Designing a minibinder against a Fusarium heterokaryon incompatibility protein

Our target was a heterokaryon incompatibility domain-containing protein from the Fusarium sambucinum species complex. Here is its sequence, which may cover just one domain: MHHFQYITLLPQEIRVLELEPGAIGENLVGNIRHKVLSPKDNEIPKFEALSYTWGGPSQPQLISLRNDPTSDNLVSTSKMIPLNIGNNLAVALRALRLPTGRRVLWCDQICINQADLEERSRQVQRMSDVYSFADRV

The binder began as this 91-residue miniprotein: MKIIIKRKFRMGGEYFVITKDEDGRIELYKLDENGDPDVFAKSNAFSISKLDPDNFTEDDAKKLIIKNLGLSPKAQTAFIGFLITYIRYLQ

Structure prediction before any mutation:
Amino acid sequence: MHHFQYITLLPQEIRVLELEPGAIGENLVGNIRHKVLSPKDNEIPKFEALSYTWGGPSQPQLISLRNDPTSDNLVSTSKMIPLNIGNNLAVALRALRLPTGRRVLWCDQICINQADLEERSRQVQRMSDVYSFADRV
Amino acid sequence: MKIIIKRKFRMGGEYFVITKDEDGRIELYKLDENGDPDVFAKSNAFSISKLDPDNFTEDDAKKLIIKNLGLSPKAQTAFIGFLITYIRYLQ
């Protein structure tokens, strides 16, 4: 079974999705970064937070993801692993994706490890901070 | 009415609590200086059981927003976006 596996998130961190540019019909591709979200004097990371409904149980769509938590020093061409996402999120990502530039986004379906109930609980507790600190919603 | 979910959060420099009862009715309160729900800063009741939580809209979130909070347009937009996402975690 080949599925995306999250790298452990430190208590002060959130994940962000760096959405790669592409034409409307191209597969969705992104990088997962870890960022410190601290309410004190630290520099707040730049990202946009998405608001969308998950919608009903629709056909899942795919996004290809690379774990690149530190963004600058990964040795590698980490492999791209597909993740199933809901149709509404896929539509939103395609509408937001730029033809030539990356976009740094937060969306709960991708940025929270939904299978890790302890992480999920911690990230939900911080969710109001995510939306408060985002550059744009 | 029995409250089955009660969650606190901070938004726009203020503290709030959101509640869900057995019938799926959702209410939002601003907290006062003592951490108690401010009965004069309360949202209209909103029944999630009549709405598919997966289809909770911006207009639905606006109905939960308490009037006269003095929020900047950016803070109000953030509040709406937060509610649209957060509501699914009240299941």
């Amino acid at each position: 079974m080949h599925h995306f596996q999250y790298i452990t998130l430190l208590p002060q961190e959130i994940r962000v999705l760096e959405l790669e540019p592409g034409a409307i019909g191209e597969n969705l591709v992104g990088n997962i970064r870890h960022k410190v979200l601290s309410p004190k004097d630290n520099e707040i990371p730049k990202f946009e937070a998405l608001s969308y409904t998950w919608g009903g149980p629709s056909q899942p769509q795919l996004i290809s993801l690379r774990n690149d938590p530190t963004s600058d020093n990964l040795v590698s061409t980490s492999k791209m692993i597909p993740l199933n996402i809901g149709n509404n999120l896929a539509v939103a990502l395609r509408a937001l994706r730029l033809p030539t530039g990356r976009r740094v986004l937060w969306c709960d379906q991708i940025c929270i490890n939904q299978a890790d109930l302890e992480e999920r609980s911690r990230q939900v507790q911080r969710m109001s901070d995510v939306y408060s600190f985002a550059d744009r919603v | 009415m029995k409250i089955i979910i009660k969650r606190k959060f901070r938004m726009g420099g203020e503290y709030f609590v959101i509640t869900k009862d057995e019938d799926g009715r959702i209410e939002l309160y601003k907290l006062d200086e003592n951490g108690d729900p401010d009965v004069f800063a309360k949202s209209n009741a909103f029944s999630i059981s009549k709405l598919d939580p997966d289809n909770f809209t911006e207009d639905d979130a606006k109905k939960l927003i308490i009037k006269n909070l003095g929020l900047s347009p950016k803070a109000q937009t953030a509040f709406i976006g937060f509610l649209i996402t957060y509501i699914r975690y009240l299941q």

The site on the target combined a helical surface carrying V124, M127, S128 and Y131, a loop from S51 to G56, the polar residues D108, Q114 and R120, and the chain's end, from A134 to V137. All structures and binding effects described here were computed, and none was measured.

At the start, the binder's second helix laid A78, F82, T85 and Y86 on the helical surface, set I84 and R88 against the loop, and extended Y89 toward the polar residues. Its first strand met target S128. Each trial added mutations to the best design so far, which I'll call the template.

Trial 1, A78Y/R88F, made predicted binding far weaker. Binder A78 had rested on target Y131, while R88 had formed a salt bridge with target D108 and a hydrogen bond to the Y52 backbone. The mutant could not be placed reliably, so crowding and lost polar bonds were only possible explanations.

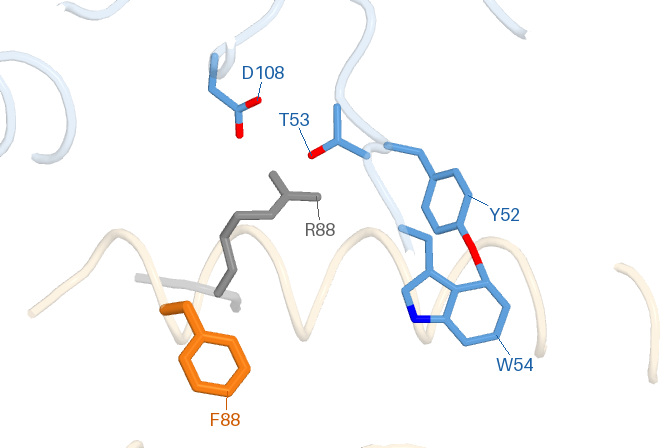
R88F near target Y52, W54 and D108, with the old side chain gray, the new one orange and target residues blue. The close-ups each come from a single predicted structure, whose polar contacts are dashed; the text follows the consensus of the predictions, so the two can differ.

In trial 2, G81L/F82M underperformed badly in silico. Binder G81 had sat close to target S51, Y131 and V137, and F82 had lain across M127, S128 and Y131. No dependable complex emerged; leucine may have been too large, or the aromatic ring may have been missed.

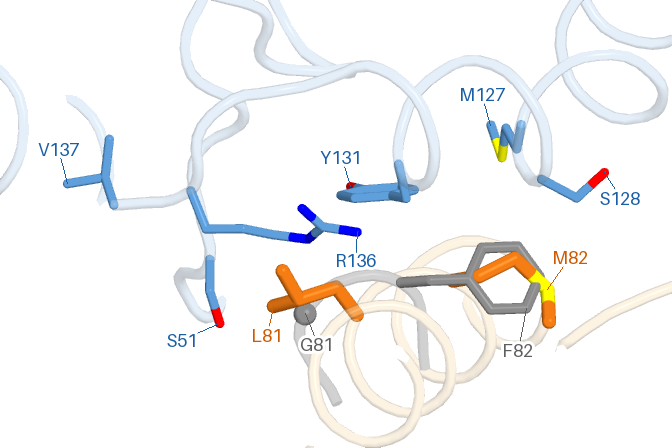
G81L/F82M with target S51, M127, S128, Y131 and V137.

Trial 3, G81K/I84S, was expected to reduce affinity sharply, and again the binding geometry was uncertain. Lysine perhaps crowded the space around glycine, while serine removed most of the side chain that had touched target S51 and Y52.

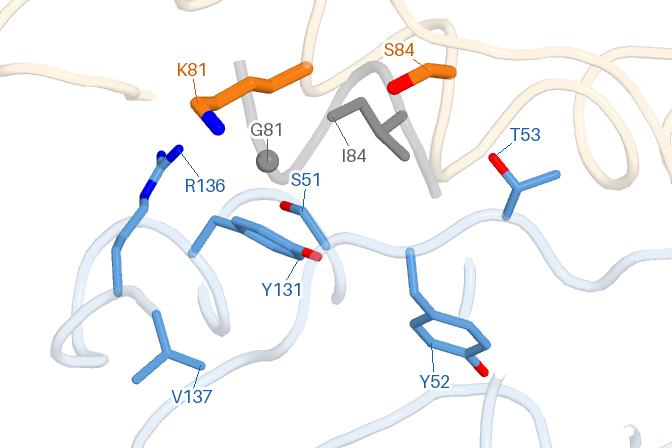
G81K/I84S beside target S51, Y52, Y131 and V137.

With M11R/I84L in trial 4, predicted binding was weaker. Arginine traded methionine's contact with target S128 for hydrogen bonds to the A134 and D135 backbone, and leucine only grazed the target loop. Binder R7 gained a bond to the target Q125 backbone, but R10 lost its bond to S128 and A78 left Y131. The new bonds apparently did not repay those losses.

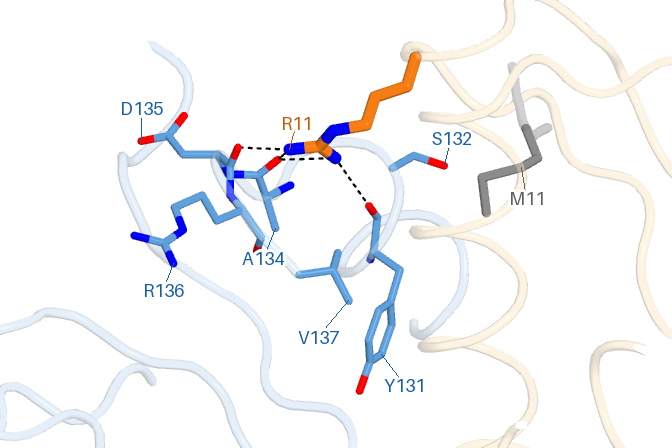
M11R near target A134 and D135, with the old binder laid onto the new pose.

Trial 5, D54S/R88D, underperformed in silico. Binder D88 hydrogen-bonded to target W54 but lost arginine's links to Y52 and D108, and its negative charge probably suited the acidic D108 poorly. Binder S54 and I84 also came away from the target loop.

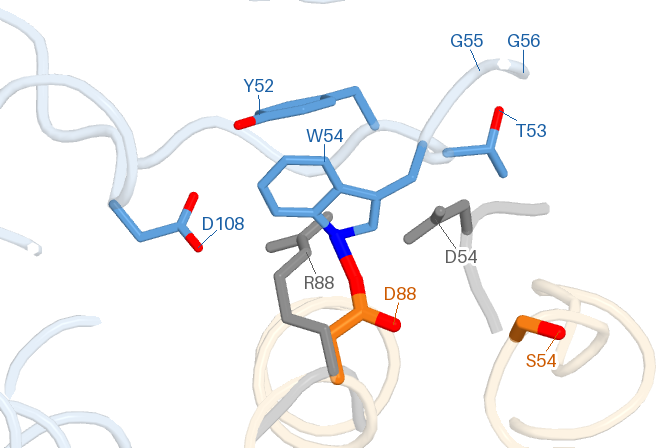
D54S/R88D with target Y52, W54, G55 and D108.

F56L/Y86W, in trial 6, weakened predicted binding. Binder Y86 had covered target V124 and M127, whereas the larger tryptophan kept only M127. Binder position 56 still just brushed target T53, but D54 lost target G55 and I84 lost Y52, suggesting a disturbed fit.

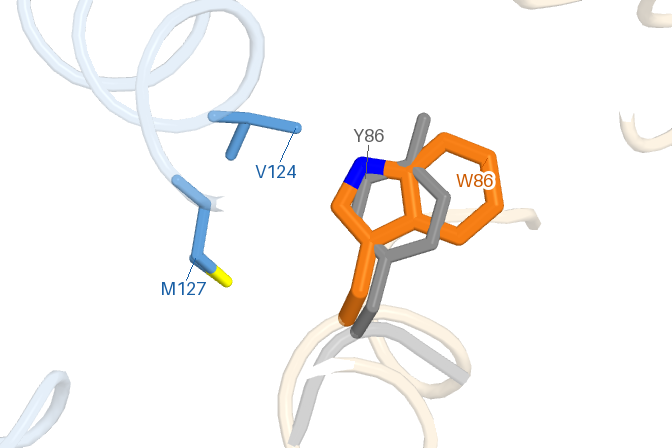
Y86W beside target V124 and M127.

Trial 7, M1S/G81A, made predicted binding stronger. Alanine's methyl group settled against target Y131 and V137, which glycine had hardly reached, and alanine also generally favors a helix. Given the leucine and lysine results, this looked like room for a small side chain only. Binder position 1 had no lasting contact before or after, making G81A the likelier cause. Both mutations entered the template.

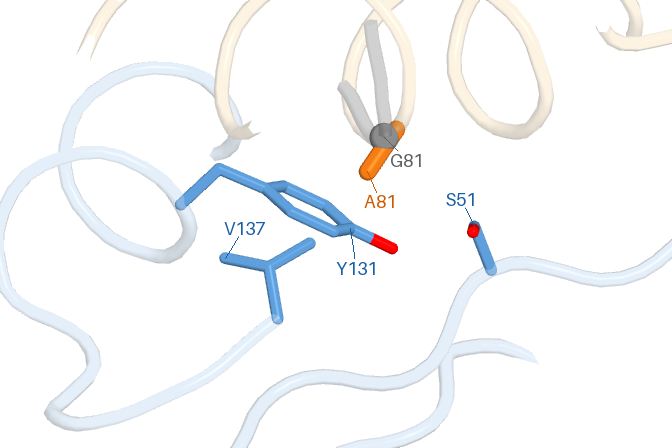
G81A among target S51, Y131 and V137.

In trial 8, G12D/R88M was expected to reduce affinity. Methionine preserved the contact with target W54 but could not supply arginine's bonds to Y52 and D108. Binder I84 also lost target S51, while the new D12 only skimmed S132.

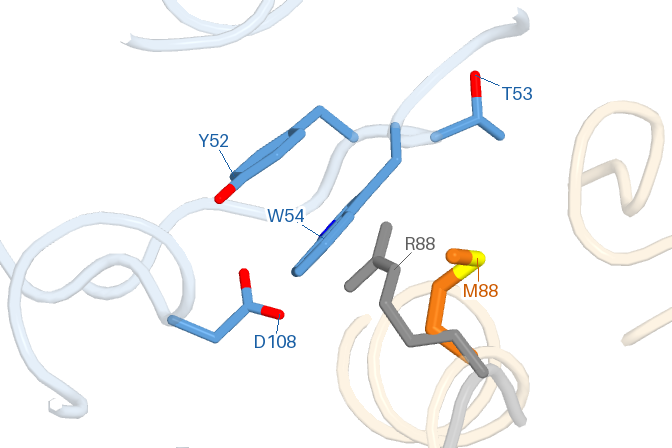
R88M with target Y52, W54 and D108.

Predicted binding was weaker for trial 9, F56L/I84L/R88N. The short asparagine retained only target W54, binder L84 scarcely reached target S51, and L56 had no lasting partner. Binder M11 gained target Y131, seemingly too little to offset a looser hold on the loop.

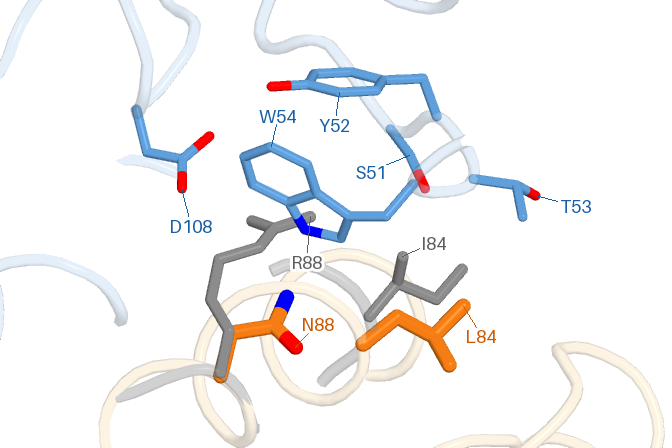
I84L/R88N near target S51, Y52, W54 and D108.

Trial 10, G12S/D54N, left predicted binding about the same. Binder D54 had a backbone hydrogen bond to target G55; asparagine kept it and added packing and a backbone bond with W54. Binder S12 merely grazed target S132. The extra contacts brought no clear benefit, so the template stayed.

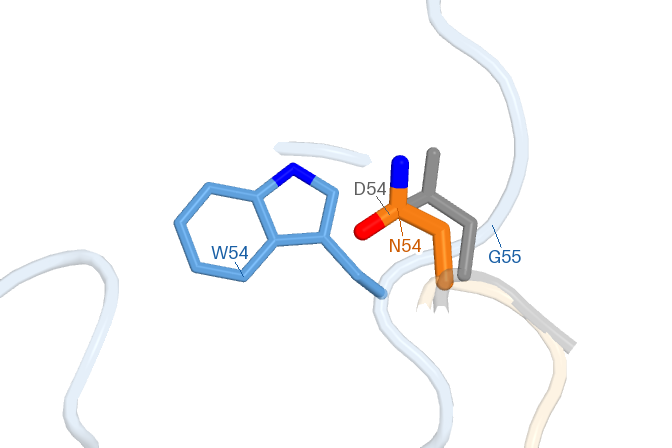
D54N beside target W54 and G55.

The pair in trial 11, I84F/R88V, underperformed in silico. Phenylalanine lay against target Y52 and T53, where isoleucine had met S51 and Y52. Valine kept target W54 without arginine's polar bonds, again suggesting that touching this tryptophan was not enough.

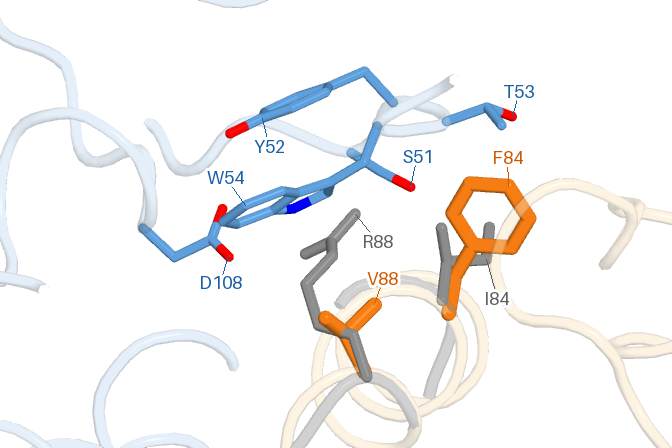
I84F/R88V with target S51, Y52, T53, W54 and D108.

Trial 12 combined M11T/K74I/R88Y, and predicted binding was much weaker. The mutations replaced a methionine on target S128, a lysine at the margin near D135, and the arginine spanning W54 and D108. Without a trustworthy complex, the cause remained open.

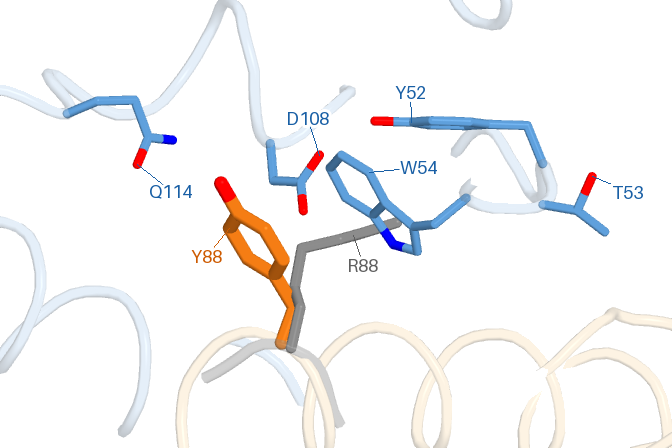
R88Y near target Y52, W54, D108 and Q114.

In trial 13, I4V/A78K outperformed the template in silico. Where alanine had touched target Y131, lysine lay along S132 and V137 and hydrogen-bonded to the backbone of S132 and A134. Its long, flexible chain and terminal amine plausibly suited the carbonyl oxygens there. Binder position 4 stayed out of the interface, and both mutations were carried forward.

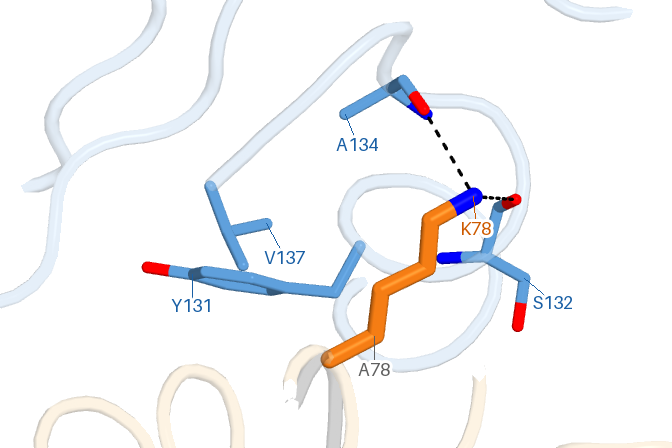
A78K with target Y131, S132, A134 and V137.

A large drop in affinity was expected from trial 14, F82Y/R88Y. No reliable arrangement was found. The added hydroxyl may have fitted poorly against target M127 and Y131, but R88Y had also been present in trial 12 and could have been responsible.

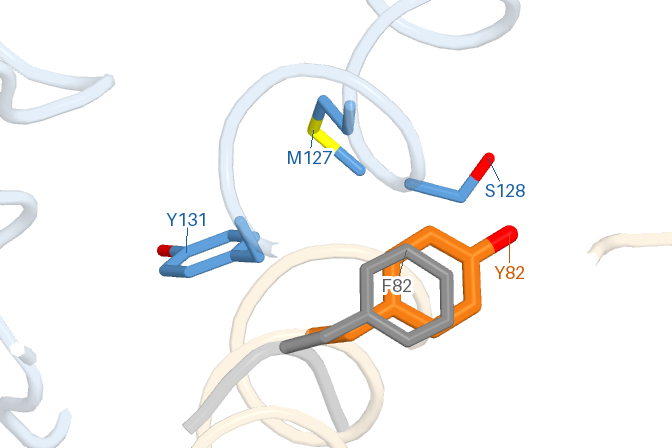
F82Y beside target M127, S128 and Y131.

Trial 15, R10E/F56L/F82M, underperformed by a wide margin in silico. Methionine kept phenylalanine's target partners, binder L56 remained peripheral, and M11 gained target Y131. The visible loss was binder R10's backbone hydrogen bond to target S128. That loss, the charge reversal or the missing ring could each have contributed.

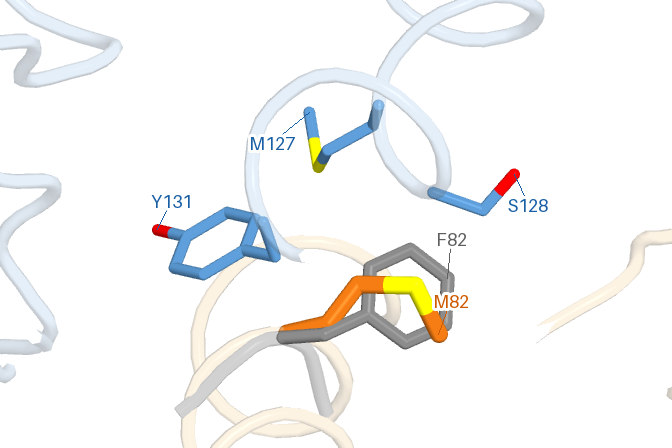
F82M with target M127, S128 and Y131.

For F9Y/K78F in trial 16, predicted binding was far weaker. Binder Y9 still met target S128. F78 spread over target Y131, A134, R136 and V137 but could not donate lysine's hydrogen bonds, which suggested that those mattered more than broad packing. Elsewhere, binder F56 gained a backbone bond to target T53, and I84 lost S51.

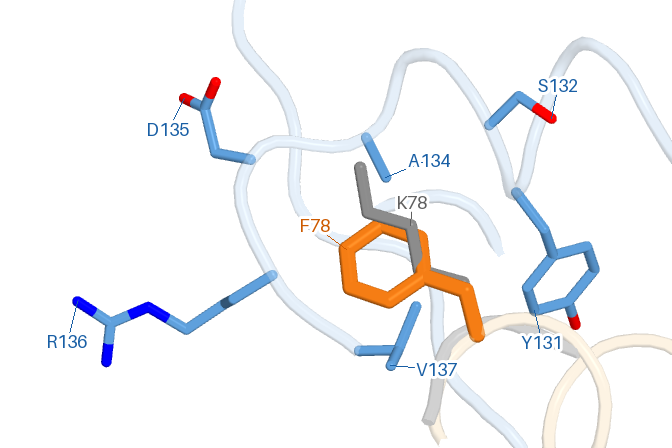
K78F among target Y131, S132, A134, R136 and V137.

Trial 17, F56V/E58R/I84H, was expected to enhance affinity. Histidine kept isoleucine's packing against target S51 and Y52 and added hydrogen bonds to S51 and T53, a plausible match for this hydroxyl-rich loop. Binder V56 bonded through its backbone to target T53, R58 brushed the loop, and M11 gained Y131. Meanwhile, binder K78 stopped packing against target S132, and R88 lost its bonds to Y52 and D108 and sat near the positively charged target R120. The salt bridge thus appeared dispensable here. All three mutations joined the template, their separate contributions unknown.

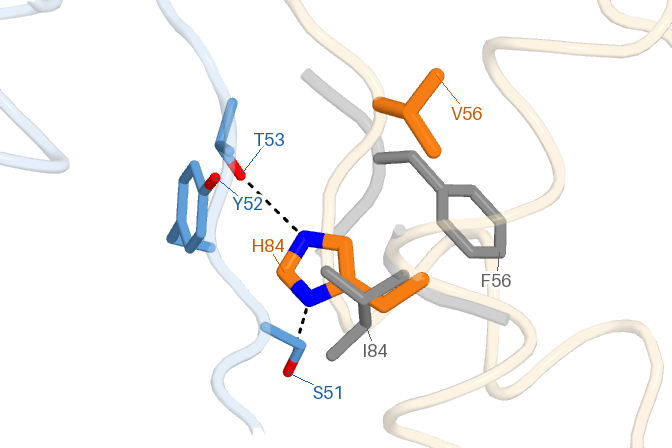
F56V/I84H beside target S51, Y52 and T53.

In trial 18, R25K/K74E roughly matched the template in silico and was not kept. Binder position 25 lay outside the interface, and position 74 only skimmed target D135 with either charge. Binder M11 lost target Y131 at no evident cost.

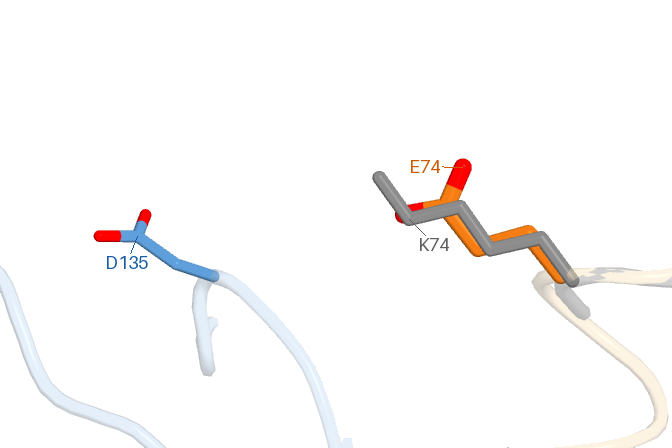
K74E near target D135.

Trial 19, R7L/R10K, gave much weaker predicted binding. Binder position 7 stayed marginal, while K10, despite conserving the charge, lost the backbone bond to target S128. Binder D54 and V56 also lost their backbone bonds to the target loop. These losses apparently outweighed the return of binder R88's polar bonds and of K78's packing against target S132.

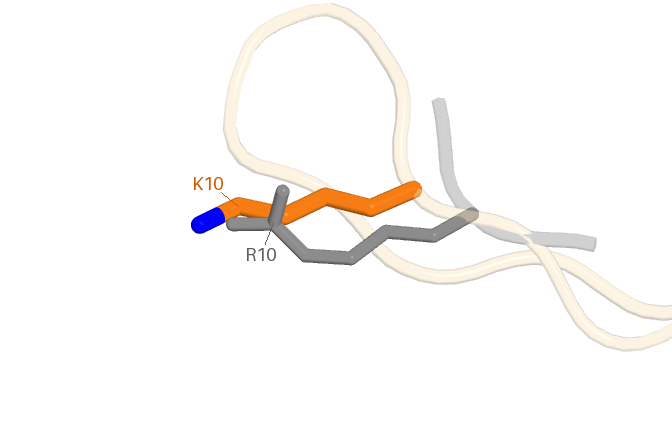
R10K, with no target residue near enough to be drawn.

The best design was therefore that of trial 17, carrying M1S/I4V/F56V/E58R/A78K/G81A/I84H. Its interface was modelled with confidence, and its predicted binding was far stronger than at the start. Here is its sequence: SKIVIKRKFRMGGEYFVITKDEDGRIELYKLDENGDPDVFAKSNAFSISKLDPDNVTRDDAKKLIIKNLGLSPKAQTKFIAFLHTYIRYLQ

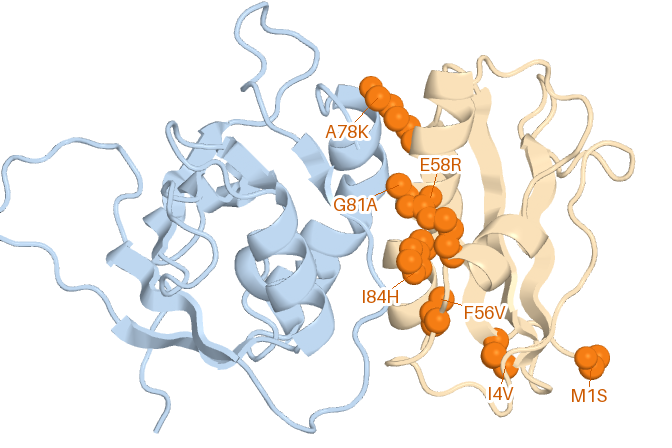
The final complex, with the target pale blue, the binder pale orange and side chains that differ from the start as orange spheres.

So what did this target want? The predictions favored a binder helix with a small alanine at 81 against target Y131 and V137, a lysine at 78 reaching the target backbone, and a histidine at 84 that both packed and hydrogen-bonded at the loop, although each arrived with other mutations. Binder F82 and Y86 supplied rings over target M127, alongside T85 and Y89, which were never varied. Backbone hydrogen bonds from binder positions 10, 54 and 56 held the flanks.

The predictions also favored keeping the binder's arginines at 10 and 88, since every design replacing either underperformed in silico, though neither was changed alone and the salt bridge could not fully explain R88. They argued against long side chains at 81, aromatic rings at 78, replacements for F82 and tryptophan at 86, and against trusting a mutation simply because it added contacts.